Tuning a minibinder against a Streptomyces GIY-YIG nuclease family protein

Target sequence: MTGPIDPRRQTTVYRLFDAQGRLLYIGTSADPQERWEQHGREKLWWSSVAQATVEWCDTRTDALAIEREAIQGENPLHNDKATEREAVFPYSGNRGPTPETTLRRAVTEHRKALDKLAIAVDRAARSGLTAAEISNSLGVGMDAVMDLAQRLVDGGGVSSLKPPLMEAS

Starting binder, a 72-residue miniprotein: SKWRRYKRKIPAAFIAIIIAFLEVRSDKELSEEEKKKRFEKLKKRLKSMKEQWKYLKEKYGKDDDEEVYPFQ

In silico complex, binder last:
Amino acid sequence: MTGPIDPRRQTTVYRLFDAQGRLLYIGTSADPQERWEQHGREKLWWSSVAQATVEWCDTRTDALAIEREAIQGENPLHNDKATEREAVFPYSGNRGPTPETTLRRAVTEHRKALDKLAIAVDRAARSGLTAAEISNSLGVGMDAVMDLAQRLVDGGGVSSLKPPLMEAS
Amino acid sequence: SKWRRYKRKIPAAFIAIIIAFLEVRSDKELSEEEKKKRFEKLKKRLKSMKEQWKYLKEKYGKDDDEEVYPFQ
């Protein structure tokens, strides 16, 4: 029985270009055609793709290393590098995320922001700042501080939502 | 005013609860049962602080120095 991706087989690094030859995206896949169909359903920039190239790698590990280096050195427009250059495109004509997906993403980003704040508070306290000094430095309203405290209390000691990779032995 | 003093001190009290929670969570010498007891105490403190904040805001919150107005 084979799925669309064989986890024990060769993996591609592919590059997507627009009609002017600008590099739009670099990715990996054992089945690039199916991956591209997925992009067509999920990505606003897919309508700009005019050409692709494919490089076969012996293993997935090799492909991921090549992808990482290529993204860093070739600066594709739409890869997730956490930069402002990944432009927000207008919603004209494309199928965007569903309302349910938009809500879930918003909840996820809110939770991530609270986690970052908790890490920052912990680091500041370990560096010797008092609670008052931290509060003054944050400059946030009472609602944000109370939300953080409530999230920590609600999640006390449980992180079962982490990826399965965290549970590998 | 009293309200200005409370507005300054109460956020720090919530930060102190957050720090205490993080210290308990990372303490390798506490058993899970001891951590659970400490978390329940912190949860009670958080609830008490939220109630105190709501009371103070309702009782003294109209003592703010300035109001922000929309343009006219």

The site is a largely helical, hydrophobic surface running from A118 to S159 of the target, with charged D122 and R126 along one edge. The binder's first helix lays I10, P11, A12, F14, I15, I18, I19, F21 and L22 across it. The second adds K43, L46, K50 and W53 along the target's M142 to V153 stretch, where K50 hydrogen-bonds to Q150. All structures here, and all effects on binding, come from computation rather than measurement. Each trial is compared with the current lead, initially the starting binder.

The first trial is I19W+S26M+F39T. Binder I19 rests against target V121, A125 and A131, while S26 only grazes R126 and F39 grazes G156 and G157. Assuming the binder acquires all three, the complex is predicted to be less stable. The variant cannot be placed reliably on the target. Tryptophan may be too large for the space at 19, but the three effects cannot be separated.

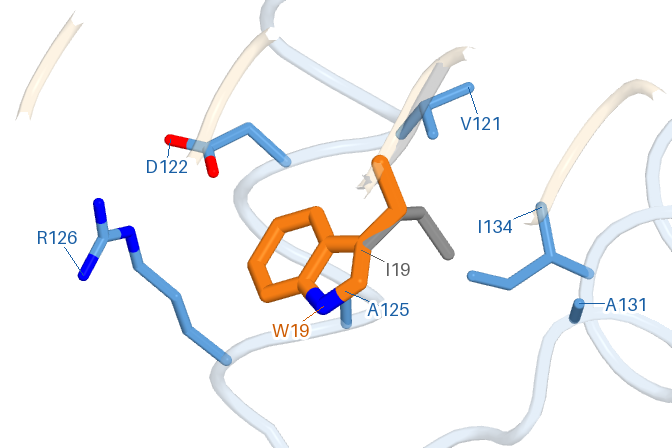
I19W overlaid on the earlier pose near V121, A125 and A131, with the old side chain gray, the new one orange and target residues blue. Each close-up shows one of several predicted models, with close polar atoms joined by dashes; a bond that most other predictions lack is treated as absent in the text.

Next, L22N replaces a leucine lying against the target's D122 and L152. There is reason to expect that it makes binding weaker. No dependable pose emerges, though a polar amide is plausibly a poor substitute for leucine as cover for L152.

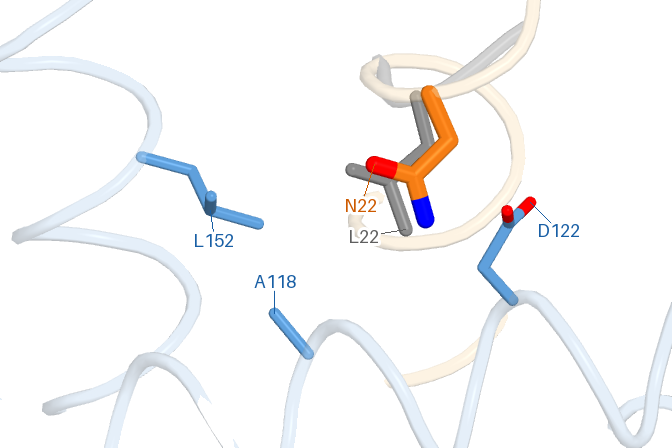
L22N overlaid on the earlier pose, with target A118, D122 and L152.

R25S shortens an arginine that just brushes target L152 and G157. The computed result is essentially unaltered binding, and the current lead keeps R25. The arginine seems to contribute little at this stage, although the variant's placement is too uncertain to say more.

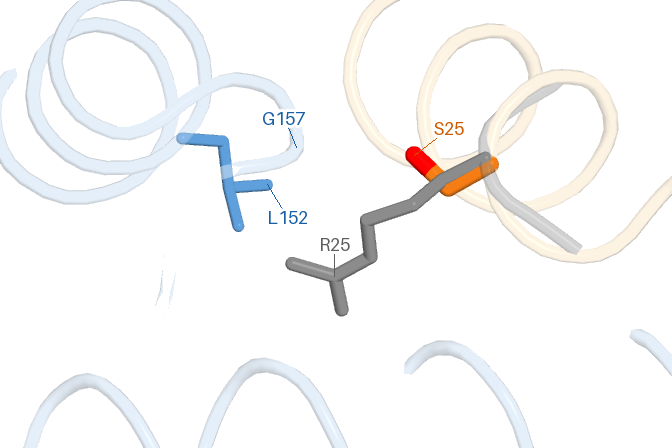
R25S overlaid on the earlier pose, with target L152 and G157.

I15S changes an isoleucine nestled among the target's A131, I134, S135 and V145. For this variant, predicted binding deteriorates. Its pose is unresolved; presumably a small hydroxyl side chain leaves this mostly nonpolar hollow underfilled.

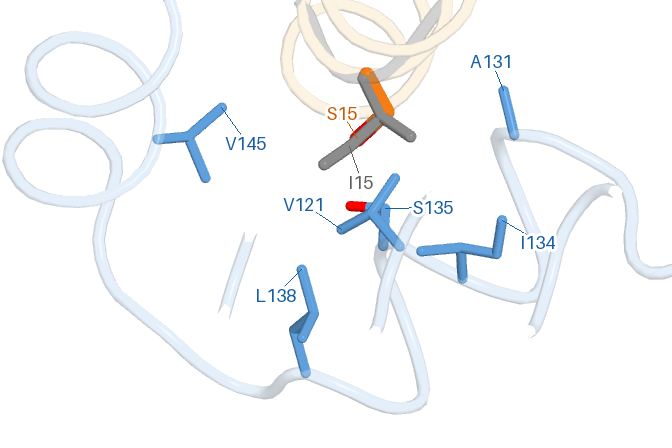
I15S overlaid on the earlier pose, with target A131, I134, S135 and V145.

On the second helix, L46Q replaces a leucine touching target A149, Q150 and V153. Per the model, it probably lowers affinity. There is no trustworthy arrangement to inspect, but glutamine would bring a polar group to a surface where A149 and V153 offer only hydrocarbon side chains.

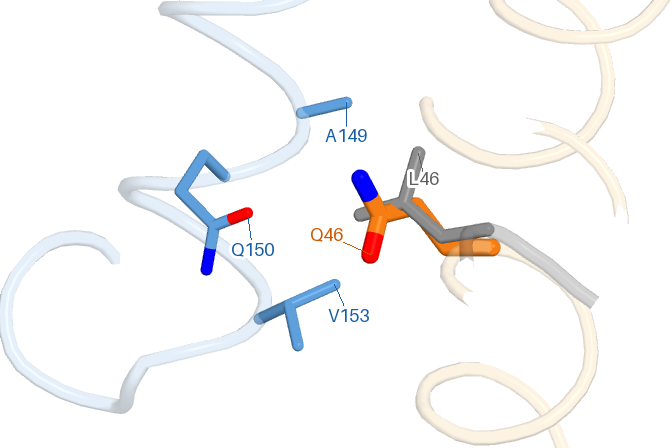
L46Q with target A149, Q150 and V153.

I19F returns to the isoleucine beside target V121, A125 and A131, this time alone. Introduce it and the prediction is a decline in binding. The variant finds no convincing seat. Two alanines make a shallow surface, and a rigid ring may hold the helix too far from it.

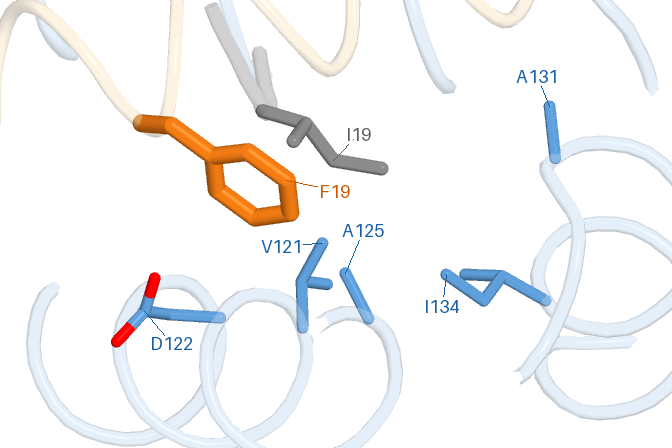
I19F with target V121, A125, A131 and I134.

L46R puts arginine in place of the leucine against target A149, Q150 and V153. With this replacement, the modelled complex is less stable, and its geometry is uncertain. Since glutamine also fares poorly, the likely lesson is that this spot prefers a nonpolar side chain to a polar or charged one.

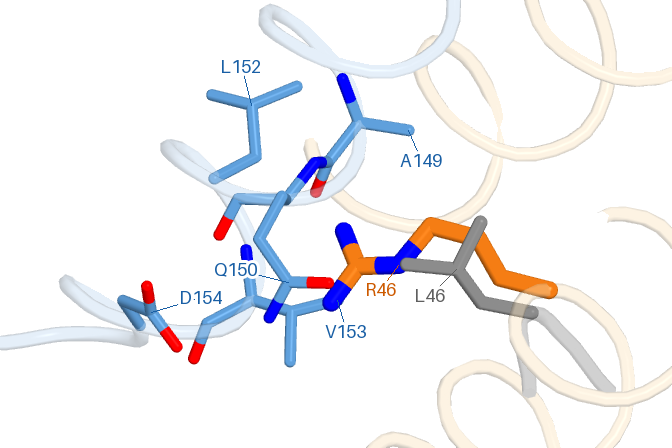
L46R overlaid on the earlier pose, with target A149, Q150, V153 and D154.

F21A removes a ring that leans on the target's L152 and V153. There is reason to expect much stronger binding, and this variant becomes the current lead. The alanine hardly reaches L152, but the binder shifts and its I18 gains contact with target V121. My reading is that the phenylalanine was propping the helix away from a better fit. A side chain can touch the target and still be in the way.

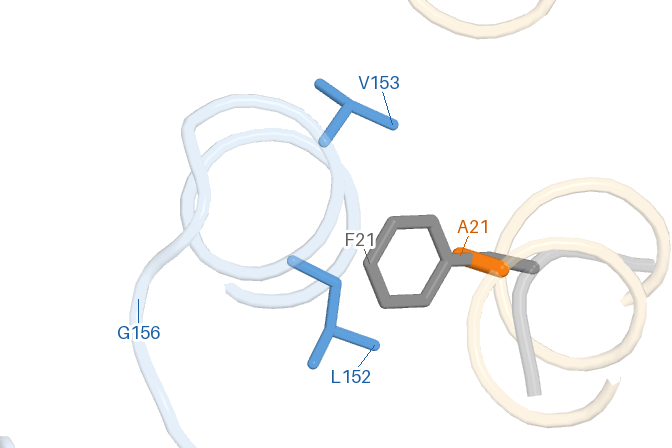
F21A with target L152, V153 and G156.

A12I enlarges an alanine that sits against target A132. Computed binding is about the same, so the current lead stays. The pose adjusts and the isoleucine reaches both A131 and A132. There is evidently room for it, but the extra contact brings no clear benefit.

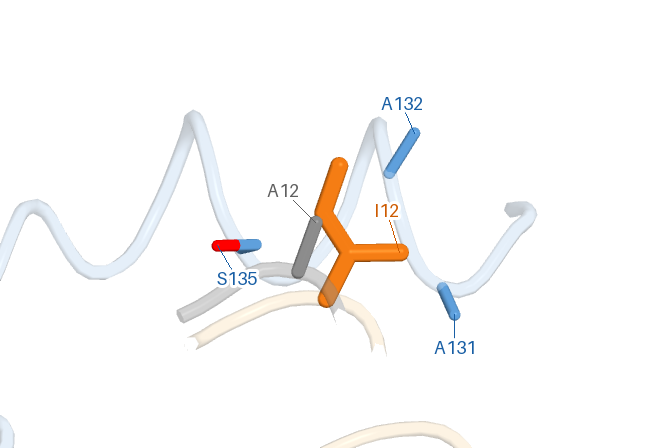
A12I with target A131, A132 and S135.

The next trial is P11L+I19F+K43V. In the current lead, P11 touches target M142, I19 touches A125 and A131, and K43 touches V153. For this variant, predicted binding deteriorates sharply, and no credible pose remains. I19F is a suspect, given its earlier result alone, but this trial cannot apportion the loss.

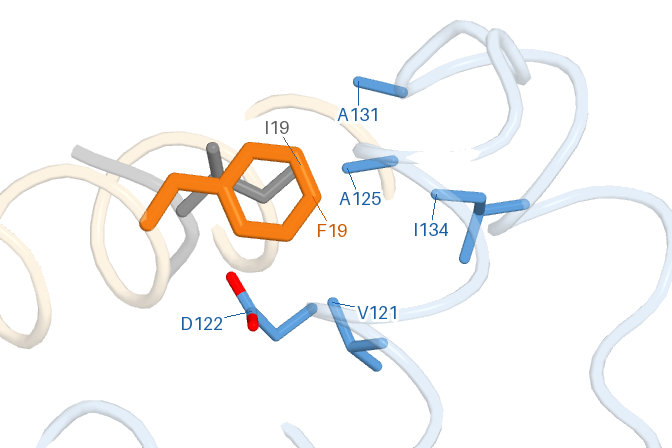
I19F with target V121, A125, A131 and I134.

L42M changes a second-helix leucine that only skims target V153. Per the model, it probably lowers affinity. Methionine makes fuller contact with V153, but the binder moves, and a hydrogen bond that its S26 makes to target R126 in the current lead disappears. The local gain may be paid for by a poorer fit elsewhere.

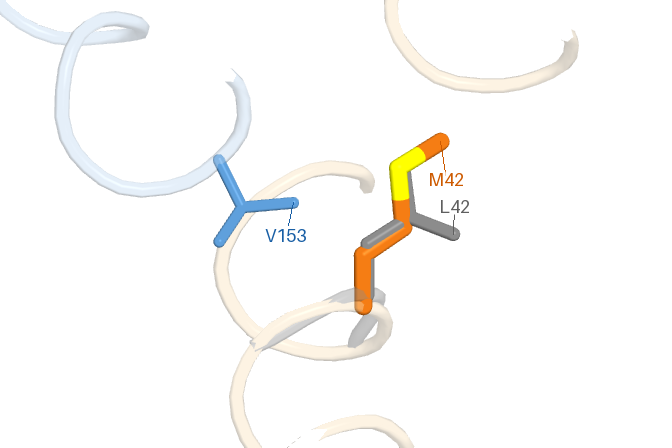
L42M with target V153, the earlier binder overlaid on the new pose.

S26E replaces that same serine, the hydrogen-bond partner of target R126. Introduce it and expected binding declines. The glutamate forms a salt bridge with R126, but also lies close to the target's negative D122. Repulsion, together with the cost of shedding water from a carboxylate, may outweigh the new pairing.

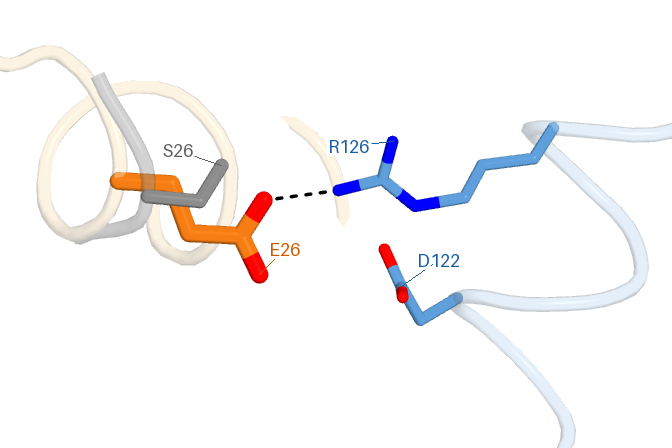
S26E with target D122 and R126.

K43V now appears alone, replacing the lysine that lies along target V153. Assuming the binder acquires it, the complex is predicted to be far less stable. Valine still touches V153, so the contacts do not explain the loss. Lysine's reach, its charge near target D154, or its greater comfort in a helix could matter. This replacement might also account for much of the loss with P11L+I19F+K43V.

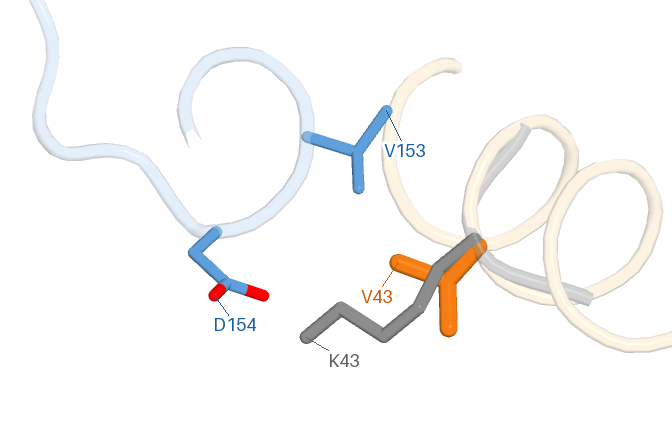
K43V with target V153 and D154.

I18F alters an isoleucine in the middle of the interface, surrounded by target V121, L148, A149 and L152. There is reason to expect much weaker binding. The variant has no well-defined position on the target. Isoleucine probably fills this space already, leaving no room for a ring.

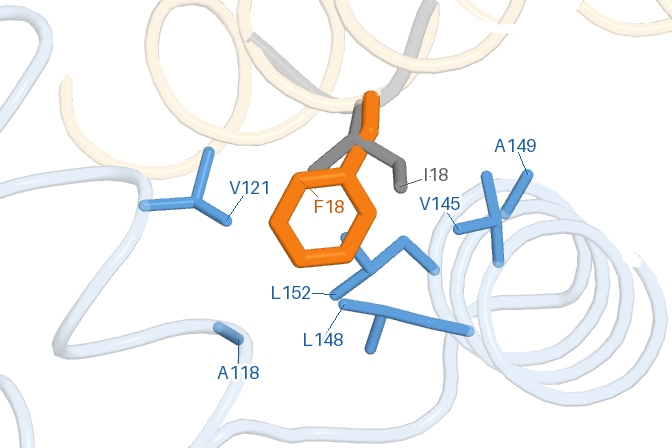
I18F overlaid on the earlier pose, with target V121, L148, A149 and L152.

I15A trims the isoleucine held by target A131, I134, S135 and V145. The computation gives far weaker binding. Alanine retains only A131; the binder shifts, bringing its I19 against I134 and breaking the bond from its S26 to R126. Taken with I15S, this suggests that the hollow needs hydrophobic bulk, and that being nonpolar is not enough.

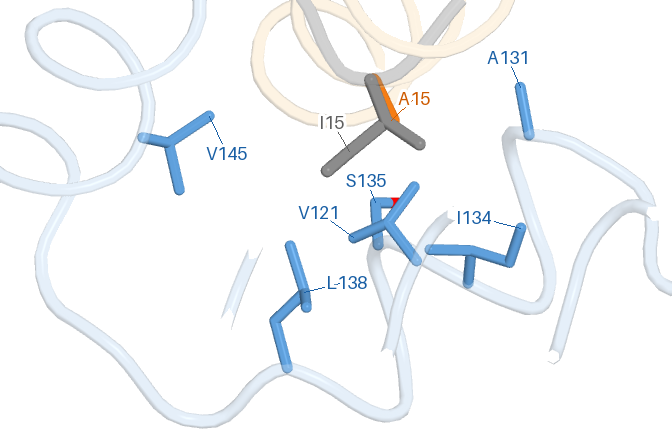
I15A with target A131, I134, S135 and V145.

P11F replaces a proline whose only partner is target M142. For this variant, predicted binding improves, and it becomes the current lead, carrying F21A with it. The ring keeps M142 and extends to S135, L138, V140 and V145. As the pose adjusts, binder I10 meets M142, and R25 settles against L152 and hydrogen-bonds to its backbone, while A12 loses its hold on A132 and I15 on S135. The ring probably fills a hydrophobic recess that proline could not reach, and removing proline may also help the helix.

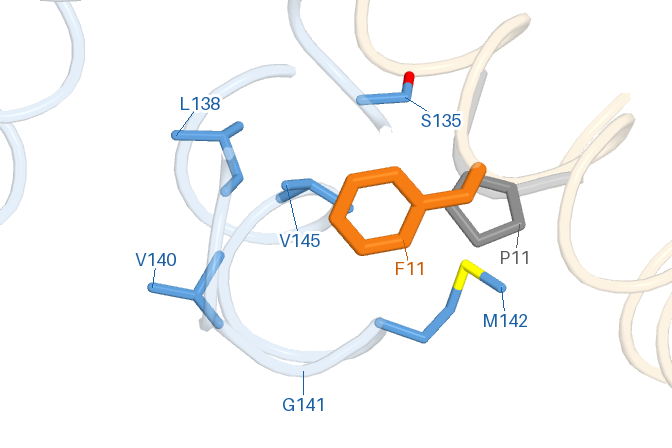
P11F with target S135, L138, V140, M142 and V145.

In L22V+S26A+K43R, the outgoing leucine touches target A118, D122 and L152, the serine bonds to R126, and the lysine touches V153. Per the model, the combination probably lowers affinity. R43 keeps V153 and adds a hydrogen bond to its backbone, but V22 trades L152 for I119 and A26 has no lasting partner. The binder shifts: its I18 gains A118 and its I19 exchanges A131 for V121, while F11 leaves L138, R25 no longer lies against L152, and E23 approaches the like-charged D122. These losses plausibly outweigh the gains, though no single replacement can be blamed.

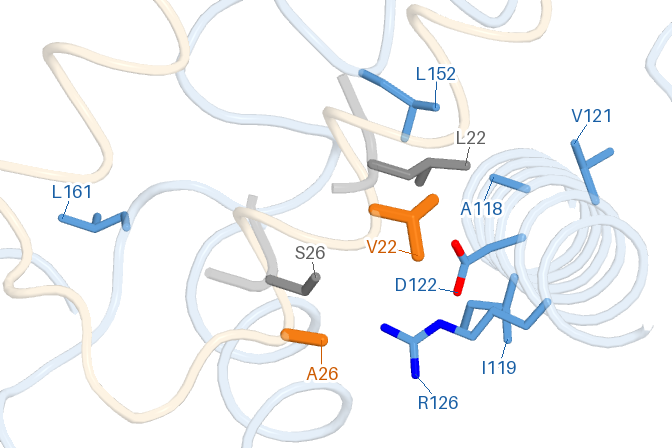
L22V and S26A with target A118, I119, D122, R126 and L152.

A12I+I15V+S26R changes an alanine in faint contact with target A131, A132 and S135, an isoleucine against A131, I134, L138 and V145, and the serine bonded to R126. Introduce all three and predicted binding improves, so they join the current lead. I12 sits on A131 and A132, and V15 keeps A131 and I134 while releasing L138 and V145, which binder F11 also covers. R26 forms a salt bridge with D122 and lies along R126 despite their like charge. That bridge is an appealing explanation, particularly as A12I alone made little difference earlier, but the background has changed and the credit belongs to the set.

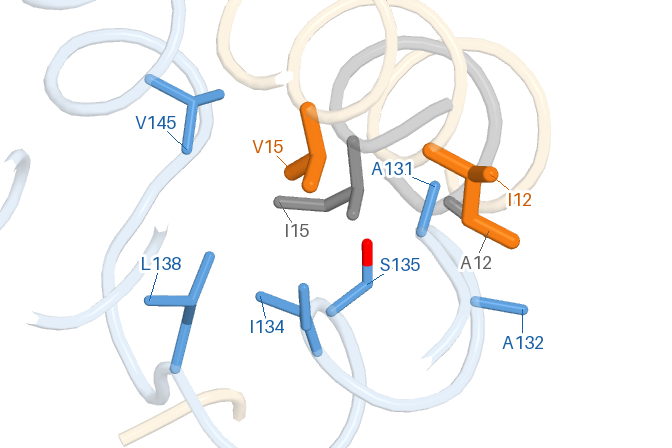
I15V and A12I with target A131, A132, I134, L138 and V145.

That variant is the best design of the run, carrying P11F+A12I+I15V+F21A+S26R. It is predicted to bind far better than the starting binder, and its interface is modelled with confidence.

Final binder: SKWRRYKRKIFIAFVAIIIAALEVRRDKELSEEEKKKRFEKLKKRLKSMKEQWKYLKEKYGKDDDEEVYPFQ

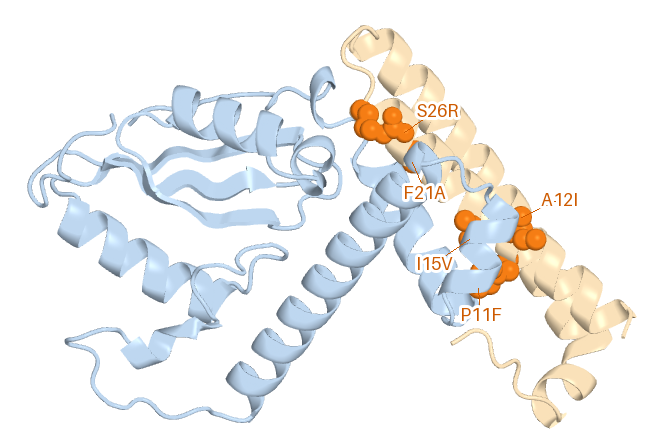
The whole final complex, with the target pale blue, the binder pale orange and side chains that differ from the start as orange spheres.

For this target, the predictions favor a hydrophobic helix face with carefully graded side-chain sizes. Binder position 11 suits an aromatic ring reaching toward target L138, V140, M142 and V145. Positions 15, 18 and 19 suit branched aliphatic residues over the surface formed by target V121, A131, I134, L148 and L152, with isoleucine at 18 and 19 and either isoleucine or, in the final combination, valine at 15. Leucine is favored at 22 and 46, and a small residue at 21, where alanine appears to let the helix settle. Position 12 accepts alanine or isoleucine.

Toward the edges, the predictions favor keeping lysine at 43 beside target V153, and are compatible with arginine at 26 pairing with target D122. Binder I10, F14 and W53 cover target M142, and K50 bonds to Q150, but these were never varied, so their importance rests on the modelled contacts alone. The choices to avoid are aromatic rings at 18, 19 and 21, alanine or serine at 15, polar replacements at 22 and 46, glutamate at 26, methionine at 42 and valine at 43. An added contact seems to help only when the rest of the binder can still sit well.